# Mutating a minibinder against a RelE/ParE family toxin

The target was a type II toxin-antitoxin system RelE/ParE family toxin from Pseudomonadota.

Target sequence: MTTAKVIFGPEVDAAMVRLIDFVSVDEIPDVVHFLEQVQTRLVKALATFPQSGAPFQGDVRMFAVSGYTFLYEYHAPTNEVHILSMIAPGQDWR

Starting binder sequence: NPKPNAKYSEVDEAALEGQERAFVAKGQEMVAEGKSREEIQKMLNSLVDVFGEKYVERVFEKTFN

Folding the sequences together gives this model.
């Protein structure tokens, strides 16, 4: 069993930047470190178990980790997981 | 498909339940393929850093029950 390559899309990067934008200067290093840990956990889980996310809509799956929910697709021919968006705790994801 | 109108906590709960079932199903698939308990434990232990030891223990137990 080979691990899937996990690719983060630009919307996820933008969402993380927006979260940091509301953080006080003193807290930024801790928040950045926490978000990096969340990304690492997501990658560990989905690289090994790319089809473990619950069905969301169409080919899109949802995966919850560390209080965040990520929407992603798995592309079997290339063995790639494409992370499409991130929903923060308390965010309205409609 | 109707747009989700649930609170975030309810969607998160559905995602967590679905992904746990998927991990259990993957473990059960490995059993059917003839993988050893040790091989299955090693694979599921990759999730310890993600969800903790108690979570992995639960998935492992459900795989074999």
């Amino acid at each position: 069993m080979t691990t899937a390559k996990v690719i983060f899309g630009p919307e996820v990067d933008a969402a993380m930047v927006r979260l940091i934008d509301f953080v006080s200067v003193d807290e930024i290093p801790d928040v950045v470190h926490f978000l990096e840990q969340v990304q690492t956990r997501l990658v560990k889980a989905l690289a090994t178990f790319p089809q473990s996310g619950a069905p969301f809509q169409g080919d899109v799956r949802m995966f919850a980790v560390s209080g965040y929910t990520f929407l992603y697709e798995y592309h079997a021919p290339t063995n790639e997981v494409h992370i499409l968006s991130m929903i923060a705790p308390g965010q309205d994801w409609r | 498909n109707p747009k989700p109108n649930a609170k975030y906590s309810e969607v998160d709960e559905a995602a967590l339940e679905g992904q746990e079932r998927a991990f259990v199903a993957k473990g059960q698939e490995m059993v059917a393929e003839g993988k050893s308990r040790e091989e299955i434990q090693k694979m599921l232990n990759s999730l310890v850093d993600v969800f903790g030891e108690k979570y992995v223990e639960r998935v492992f137990e459900k795989t074999f029950n």

All structures and binding outcomes here were computed, and none came from an experiment.

## 1. Position 49

The binder received asparagine in place of Asp49, and its predicted grip loosened sharply. On the binder's second helix, Asp49 had formed a salt bridge with target Lys44. Asparagine, similar in size but uncharged, only grazed Lys44 and Arg41, suggesting that this basic patch favored a negative partner. The starting design remained the template.

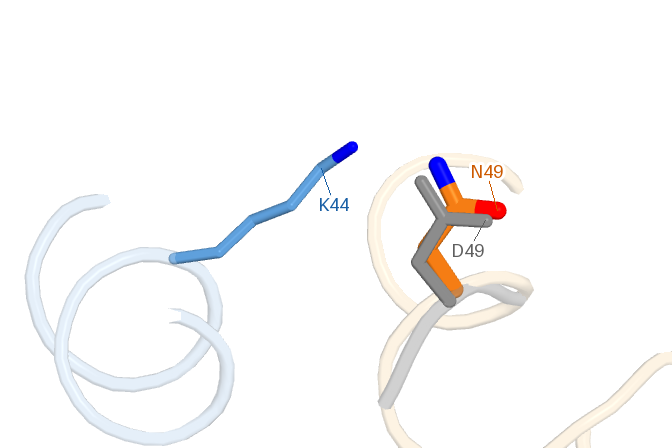
Asparagine in place of binder Asp49 near target Lys44, with the old side chain gray, the new one orange and the target blue. In every panel, a dashed line is a polar contact in that particular model; the text goes by what most predictions agree on, which may be fewer bonds.

## 2. Positions 2 and 19

Serine in place of Pro2, with leucine in place of Gln19, appeared to impair predicted binding severely, leaving no reliable pose. Pro2, in the opening loop, had no lasting target contact. Gln19, on the first helix, had packed against target Phe63 and Ala64 and hydrogen-bonded to the Ala64 backbone. Leucine's side chain cannot make that bond, so it was the likelier cause.

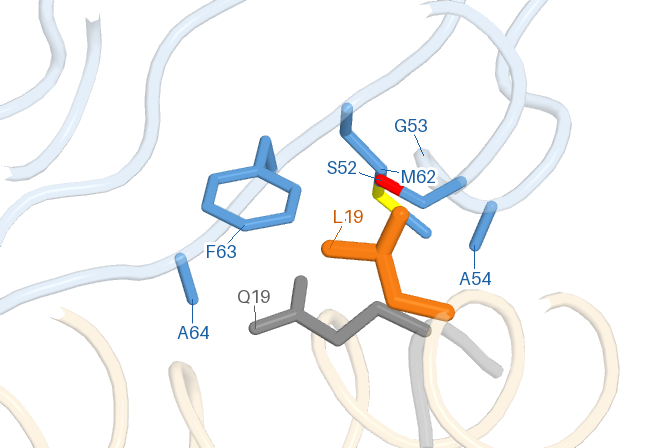
Leucine in place of Gln19, overlaid on the earlier pose near target Met62, Phe63 and Ala64.

## 3. Position 19

Compared with the template, a binder with alanine in place of Gln19 was predicted to bind far worse. Again, no dependable pose emerged. This mutation came alone, isolating the glutamine's importance: a methyl group presumably could neither fill its space nor reach the backbone of the target's strand.

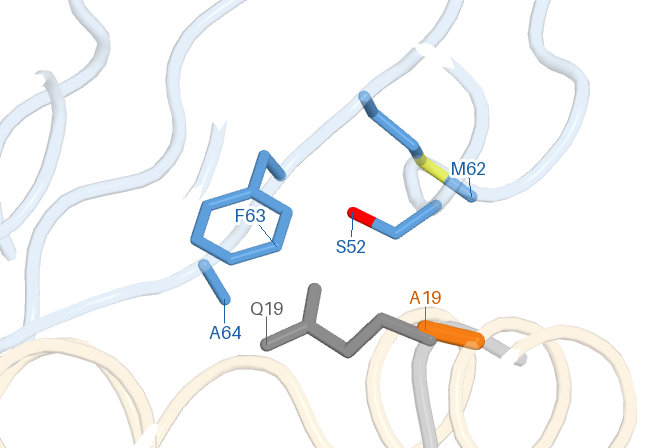
Alanine in place of Gln19, overlaid on the earlier pose near target Phe63 and Ala64.

## 4. Position 22

The effect of phenylalanine in place of Ala22 on predicted binding was favorable. This first-helix alanine had touched only target Ser52, whereas the ring also reached Phe49 and Gln51 in the same loop. The extra coverage may have outweighed the packing lost between binder Phe23 and target Phe63, and between binder Leu47 and target Ala45. This design became the template.

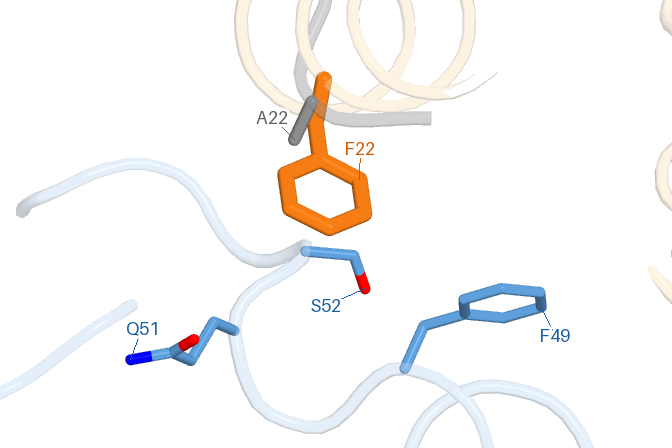
Phenylalanine in place of Ala22, beside target Phe49, Gln51 and Ser52.

## 5. Positions 2 and 22

With isoleucine in place of Pro2 and serine in place of Phe22, predicted affinity fell steeply. Ile2 found no steady partner. Ser22 hydrogen-bonded to the backbone of target Ser52 but gave up the ring's contacts with Phe49 and Gln51, and the binder shifted on the target. Neither mutation could be blamed individually, and neither was kept.

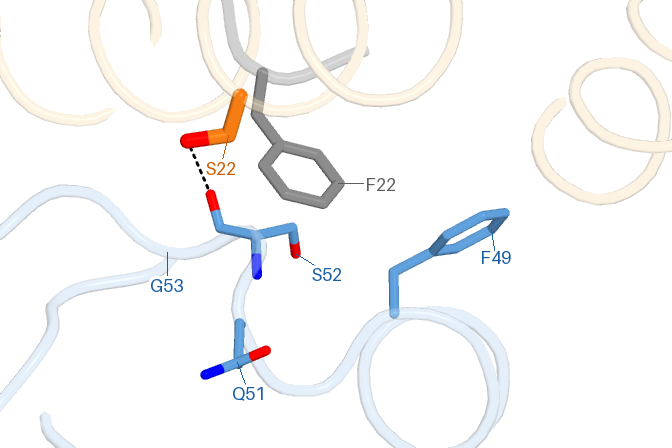
Serine in place of Phe22, near target Phe49, Gln51 and Ser52.

## 6. Positions 23 and 47

The binder took methionine in place of Phe23 and glutamine in place of Leu47, and its modelled hold weakened greatly. Both new residues still touched target Phe49, but Met23 lost target Ser52, and binder Val50 lost target Lys44. Gln47, on the second helix, put a polar amide against an aromatic ring, plausibly a poor substitute for leucine's hydrocarbon.

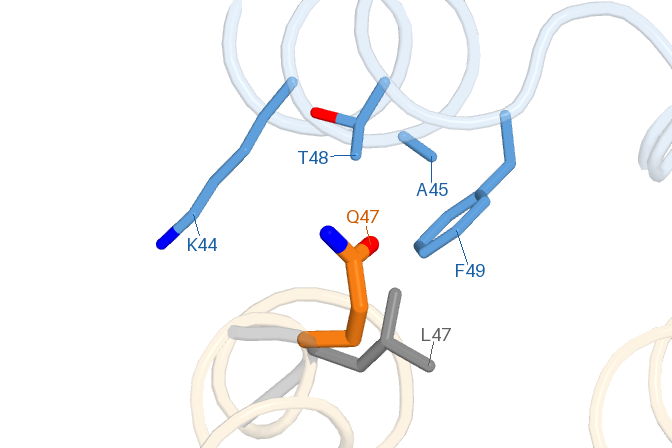
Glutamine in place of Leu47, near target Ala45, Thr48 and Phe49.

## 7. Position 3

Arginine in place of Lys3 appeared to make little difference to predicted binding. The loop lysine had only brushed target Gly90, Gln91 and Asp92, and arginine preserved the charge without settling against anything. The template kept Lys3.

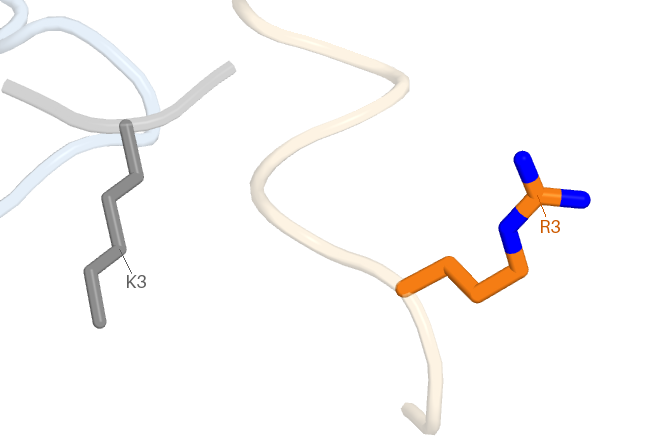
Arginine in place of Lys3, with the old binder overlaid on the new pose and no target residue close enough to draw.

## 8. Positions 5 and 23

Against the template, serine in place of Asn5 plus glutamate in place of Phe23 gave far poorer predicted binding, with no trustworthy pose. Asn5 had rested on target Pro89, and Phe23 on target Phe49 and Ser52. Burying a charge beside an aromatic ring is generally costly, which made glutamate the stronger suspect.

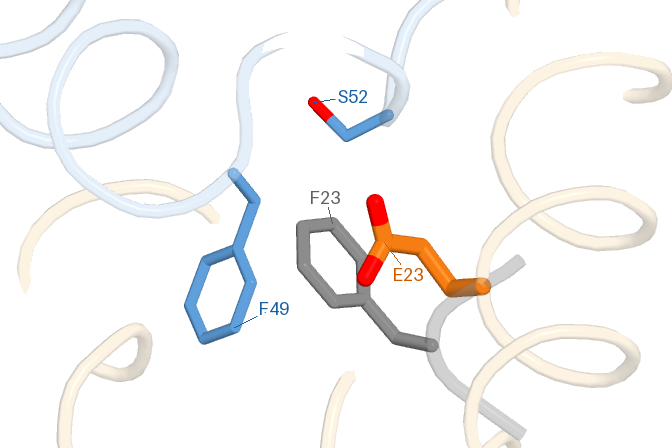
Glutamate in place of Phe23, beside target Phe49 and Ser52.

## 9. Positions 12 and 46

The combined effect of tyrosine in place of Asp12 and valine in place of Ser46 was a gain in predicted binding. On the first helix, Asp12 had hydrogen-bonded to target Thr69. Tyr12 instead lay against Ala64, Gly67 and Tyr68 and bonded to the Gly67 backbone, while binder Tyr8 picked up a bond to Thr69.

On the second helix, Ser46 had hardly met the target, but Val46 packed against Thr48 and Phe49. Either mutation could have helped by burying more surface, and both entered the template.

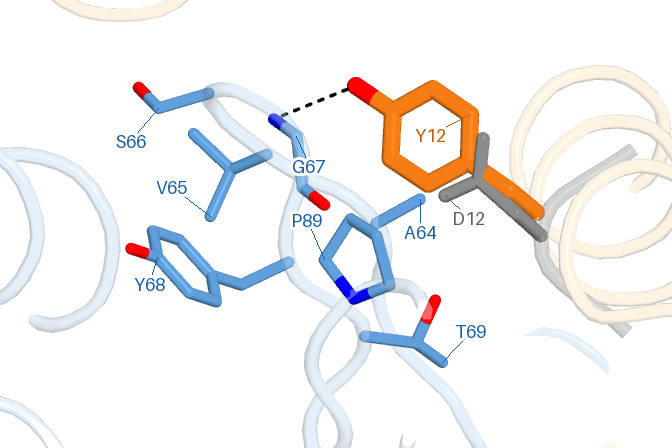
Tyrosine in place of Asp12, near target Ala64, Gly67, Tyr68 and Thr69.

## 10. Positions 12 and 50

With histidine in place of Tyr12 and leucine in place of Val50, computed affinity dropped heavily. The smaller ring touched target Gly67 and bonded to Thr69, but lost Ala64, Tyr68 and the Gly67 backbone bond. Leu50 kept target Arg41 and Ala45 but lost Lys44. Binder Tyr8 also lost its hydrogen bonds to Thr69 and Ile87, so the disturbance extended beyond the mutated residues.

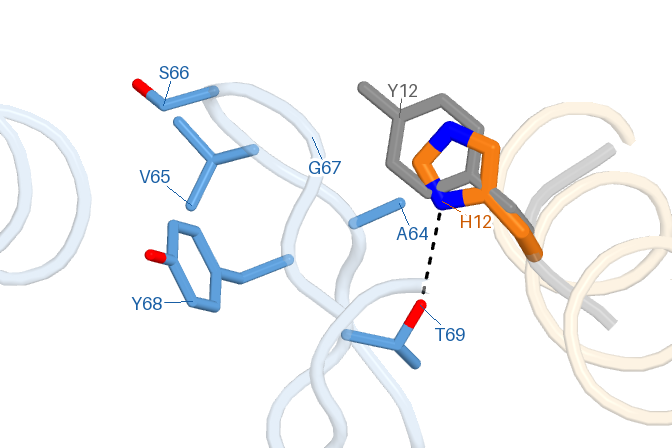
Histidine in place of Tyr12, near target Ala64, Gly67, Tyr68 and Thr69.

## 11. Positions 12 and 19

The binder was given serine in place of Tyr12 and tryptophan in place of Gln19. Its predicted grip slackened drastically, and it could not be placed with confidence. Both original residues had combined packing with a bond to the target's backbone. Serine was probably too short to do tyrosine's job, and tryptophan may have been too bulky for glutamine's.

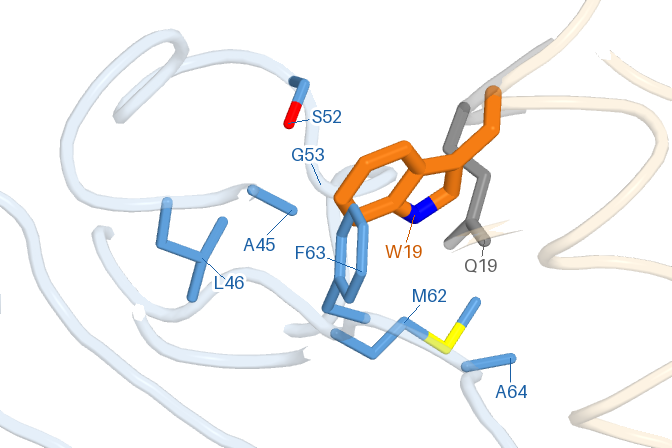
Tryptophan in place of Gln19, overlaid on the earlier pose near target Ser52, Phe63 and Ala64.

## 12. Positions 6 and 23

Leucine in place of Ala6, with methionine in place of Phe23, appeared to leave predicted binding about the same. Neither residue at position 6 engaged the target. Met23 kept target Phe49 but lost Ser52, while binder Leu47 regained target Ala45. Methionine's tolerability here pointed toward Gln47 as the problem in trial 6, although the templates differed. Neither mutation was carried forward.

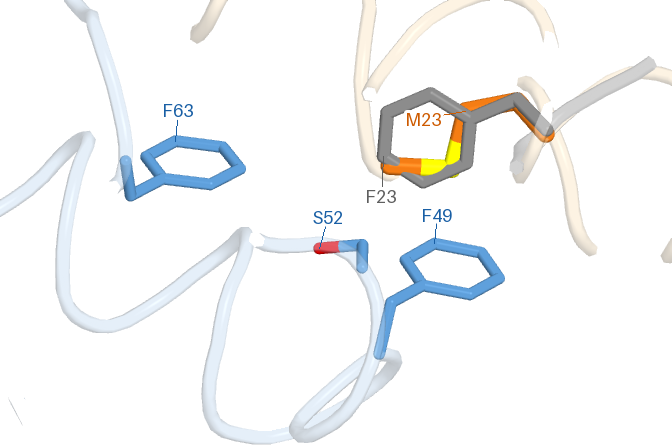
Methionine in place of Phe23, near target Phe49, Ser52 and Phe63.

## 13. Positions 12 and 19

Relative to the template, alanine in place of Tyr12 with proline in place of Gln19 was expected to bind far worse. No convincing pose remained. The pair removed the side chains that had bonded to the backbone at target Gly67 and Ala64, and proline may also have kinked the binder's first helix.

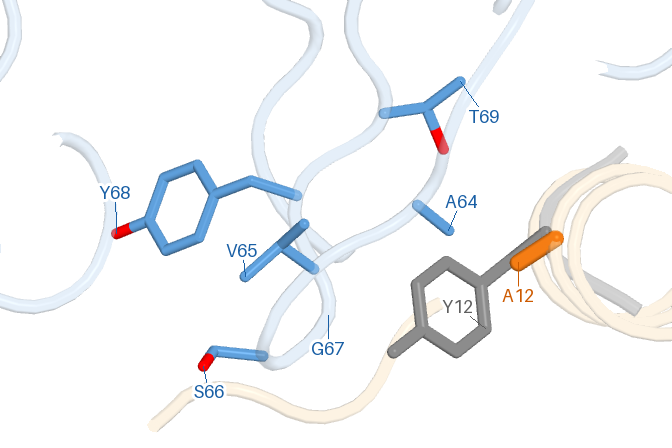
Alanine in place of Tyr12, near target Ala64, Gly67 and Tyr68.

## 14. Positions 22 and 46

The effect of histidine in place of Phe22 and phenylalanine in place of Val46 on predicted binding was strongly detrimental. His22 retained only target Ser52. Phe46 added target Lys44 to valine's partners, Thr48 and Phe49, yet binder Tyr8 lost its hydrogen bonds to target Thr69 and Ile87. A local gain in packing may have come at the expense of fit elsewhere.

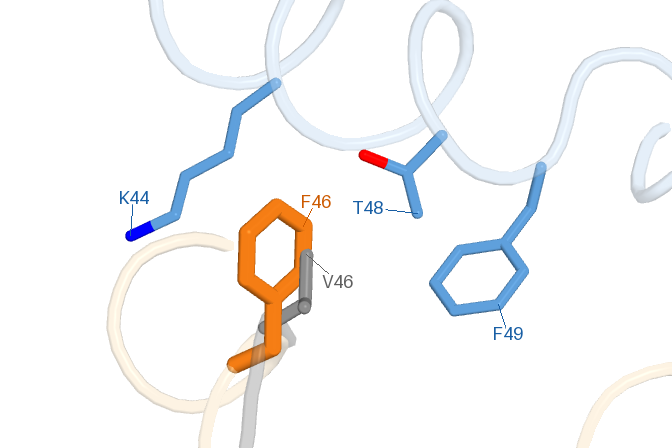
Phenylalanine in place of Val46, beside target Lys44, Thr48 and Phe49.

## 15. Positions 3 and 22

With leucine in place of Lys3 and glycine in place of Phe22, predicted affinity rose. Leu3 had no stable target contact, and Gly22 only skimmed target Ser52. Elsewhere, binder Phe23 regained target Phe63, binder Lys26 packed on target Phe49, and binder Met43 reached target Met1, although Val46 lost target Thr48 and Phe49.

Removing the ring may have let its neighbors settle in. Still, the contacts did not fully explain why both phenylalanine and glycine featured in improvements. Both mutations joined the template.

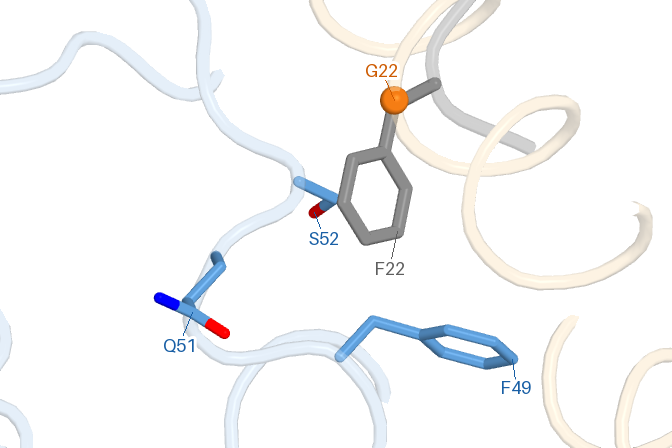
Glycine in place of Phe22, near target Phe49, Gln51 and Ser52.

## 16. Position 8

The binder received methionine in place of Tyr8, and its predicted grip stayed roughly as it was. This first-helix tyrosine had bonded to the backbone of target Gly67 and Thr69 and packed on Ile87, Ala88 and Pro89. Methionine kept only Ile87, while binder Val46 recovered target Thr48. The result cautioned against blaming earlier declines on Tyr8's lost bonds alone. The template retained tyrosine.

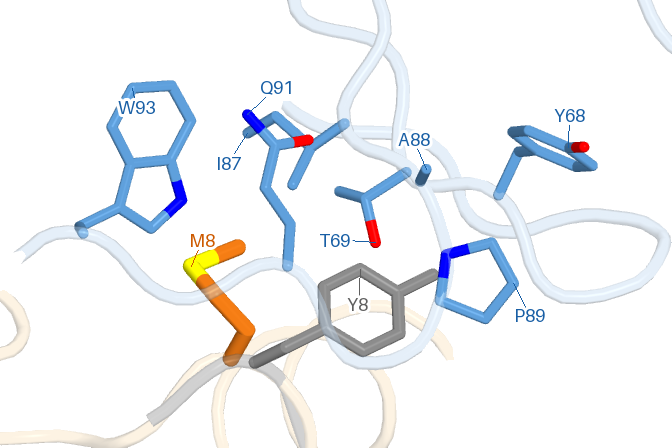
Methionine in place of Tyr8, near target Thr69, Ile87, Ala88 and Pro89.

## 17. Positions 15 and 19

Tyrosine in place of Ala15, with glutamate in place of Gln19, appeared to harm predicted binding badly. Tyr15 added target Ala54 to alanine's contact with Met62, and Glu19 preserved glutamine's contacts. However, the pose shifted, parting binder Leu44 from target Phe49 and binder Val46 from target Lys44. The added bulk, the new charge or both could have been responsible.

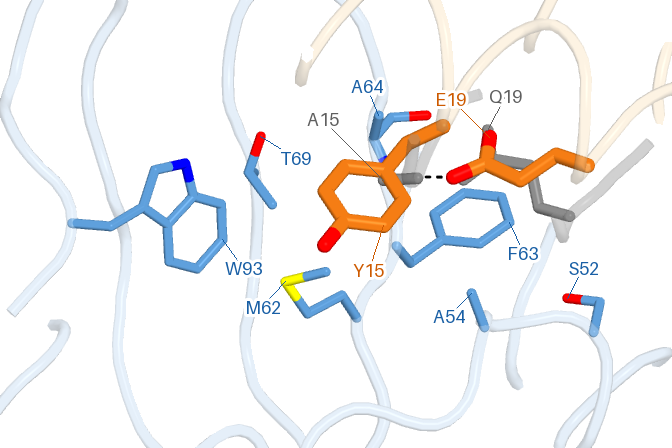
Tyrosine in place of Ala15 and glutamate in place of Gln19, near target Ala54, Met62, Phe63 and Ala64.

## 18. Positions 23 and 47

Compared with the template, leucine in place of Phe23 plus alanine in place of Leu47 was predicted to bind much worse. Leu23 no longer reached target Phe63, while Ala47 lost target Ala45 and scarcely met Phe49. Shrinking both side chains probably left this hydrophobic patch underfilled, even though binder Val46 regained target Thr48 and Phe49.

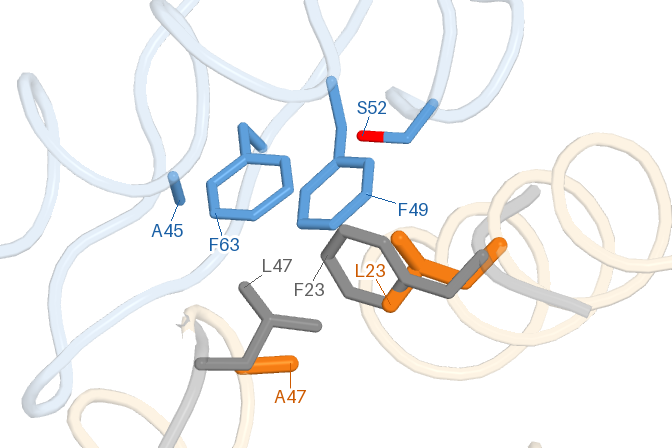
Leucine in place of Phe23 and alanine in place of Leu47, near target Ala45, Phe49, Ser52 and Phe63.

## What the predictions favor

The best design came from trial 15 and differed from the start by Leu3, Tyr12, Gly22 and Val46. It had a confidently modelled interface and was predicted to bind far better than the starting binder.

Final binder sequence: NPLPNAKYSEVYEAALEGQERGFVAKGQEMVAEGKSREEIQKMLNVLVDVFGEKYVERVFEKTFN

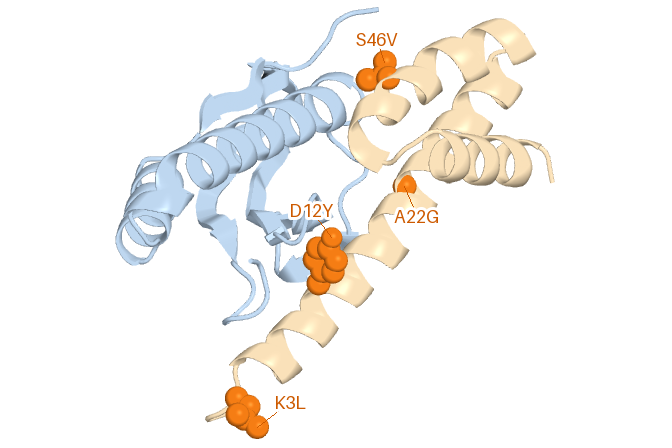
The final complex, with the target pale blue, the binder pale orange and side chains that differ from the start as orange spheres.

The predictions favored a first helix that both packed against the target and bonded to its backbone, with Gln19 at target Phe63 and Ala64, and Tyr12 at target Gly67 and Tyr68. Every variant that replaced either fared far worse, though only Gln19 was replaced alone. Nearby, Ala15 and Leu16 supplied nonpolar contacts with target Met62 and Ala64.

The hydrophobic surface around target Phe49 and Phe63 favored substantial nonpolar side chains: phenylalanine or perhaps methionine at binder position 23 and leucine at 47, supported by Met43, Leu44 and Phe51. Beside target Lys44, the predictions favored a negative charge at binder position 49, with compact valines at 46 and 50.

Binder position 8 tolerated methionine, the opening loop contributed little direct contact, and position 22 followed no simple size rule. The clearest things to avoid were shortening Gln19 and neutralizing Asp49. Paired mutations also argued, less directly, against polar or undersized residues at 23 and 47, and extra bulk at 15, 46 or 50.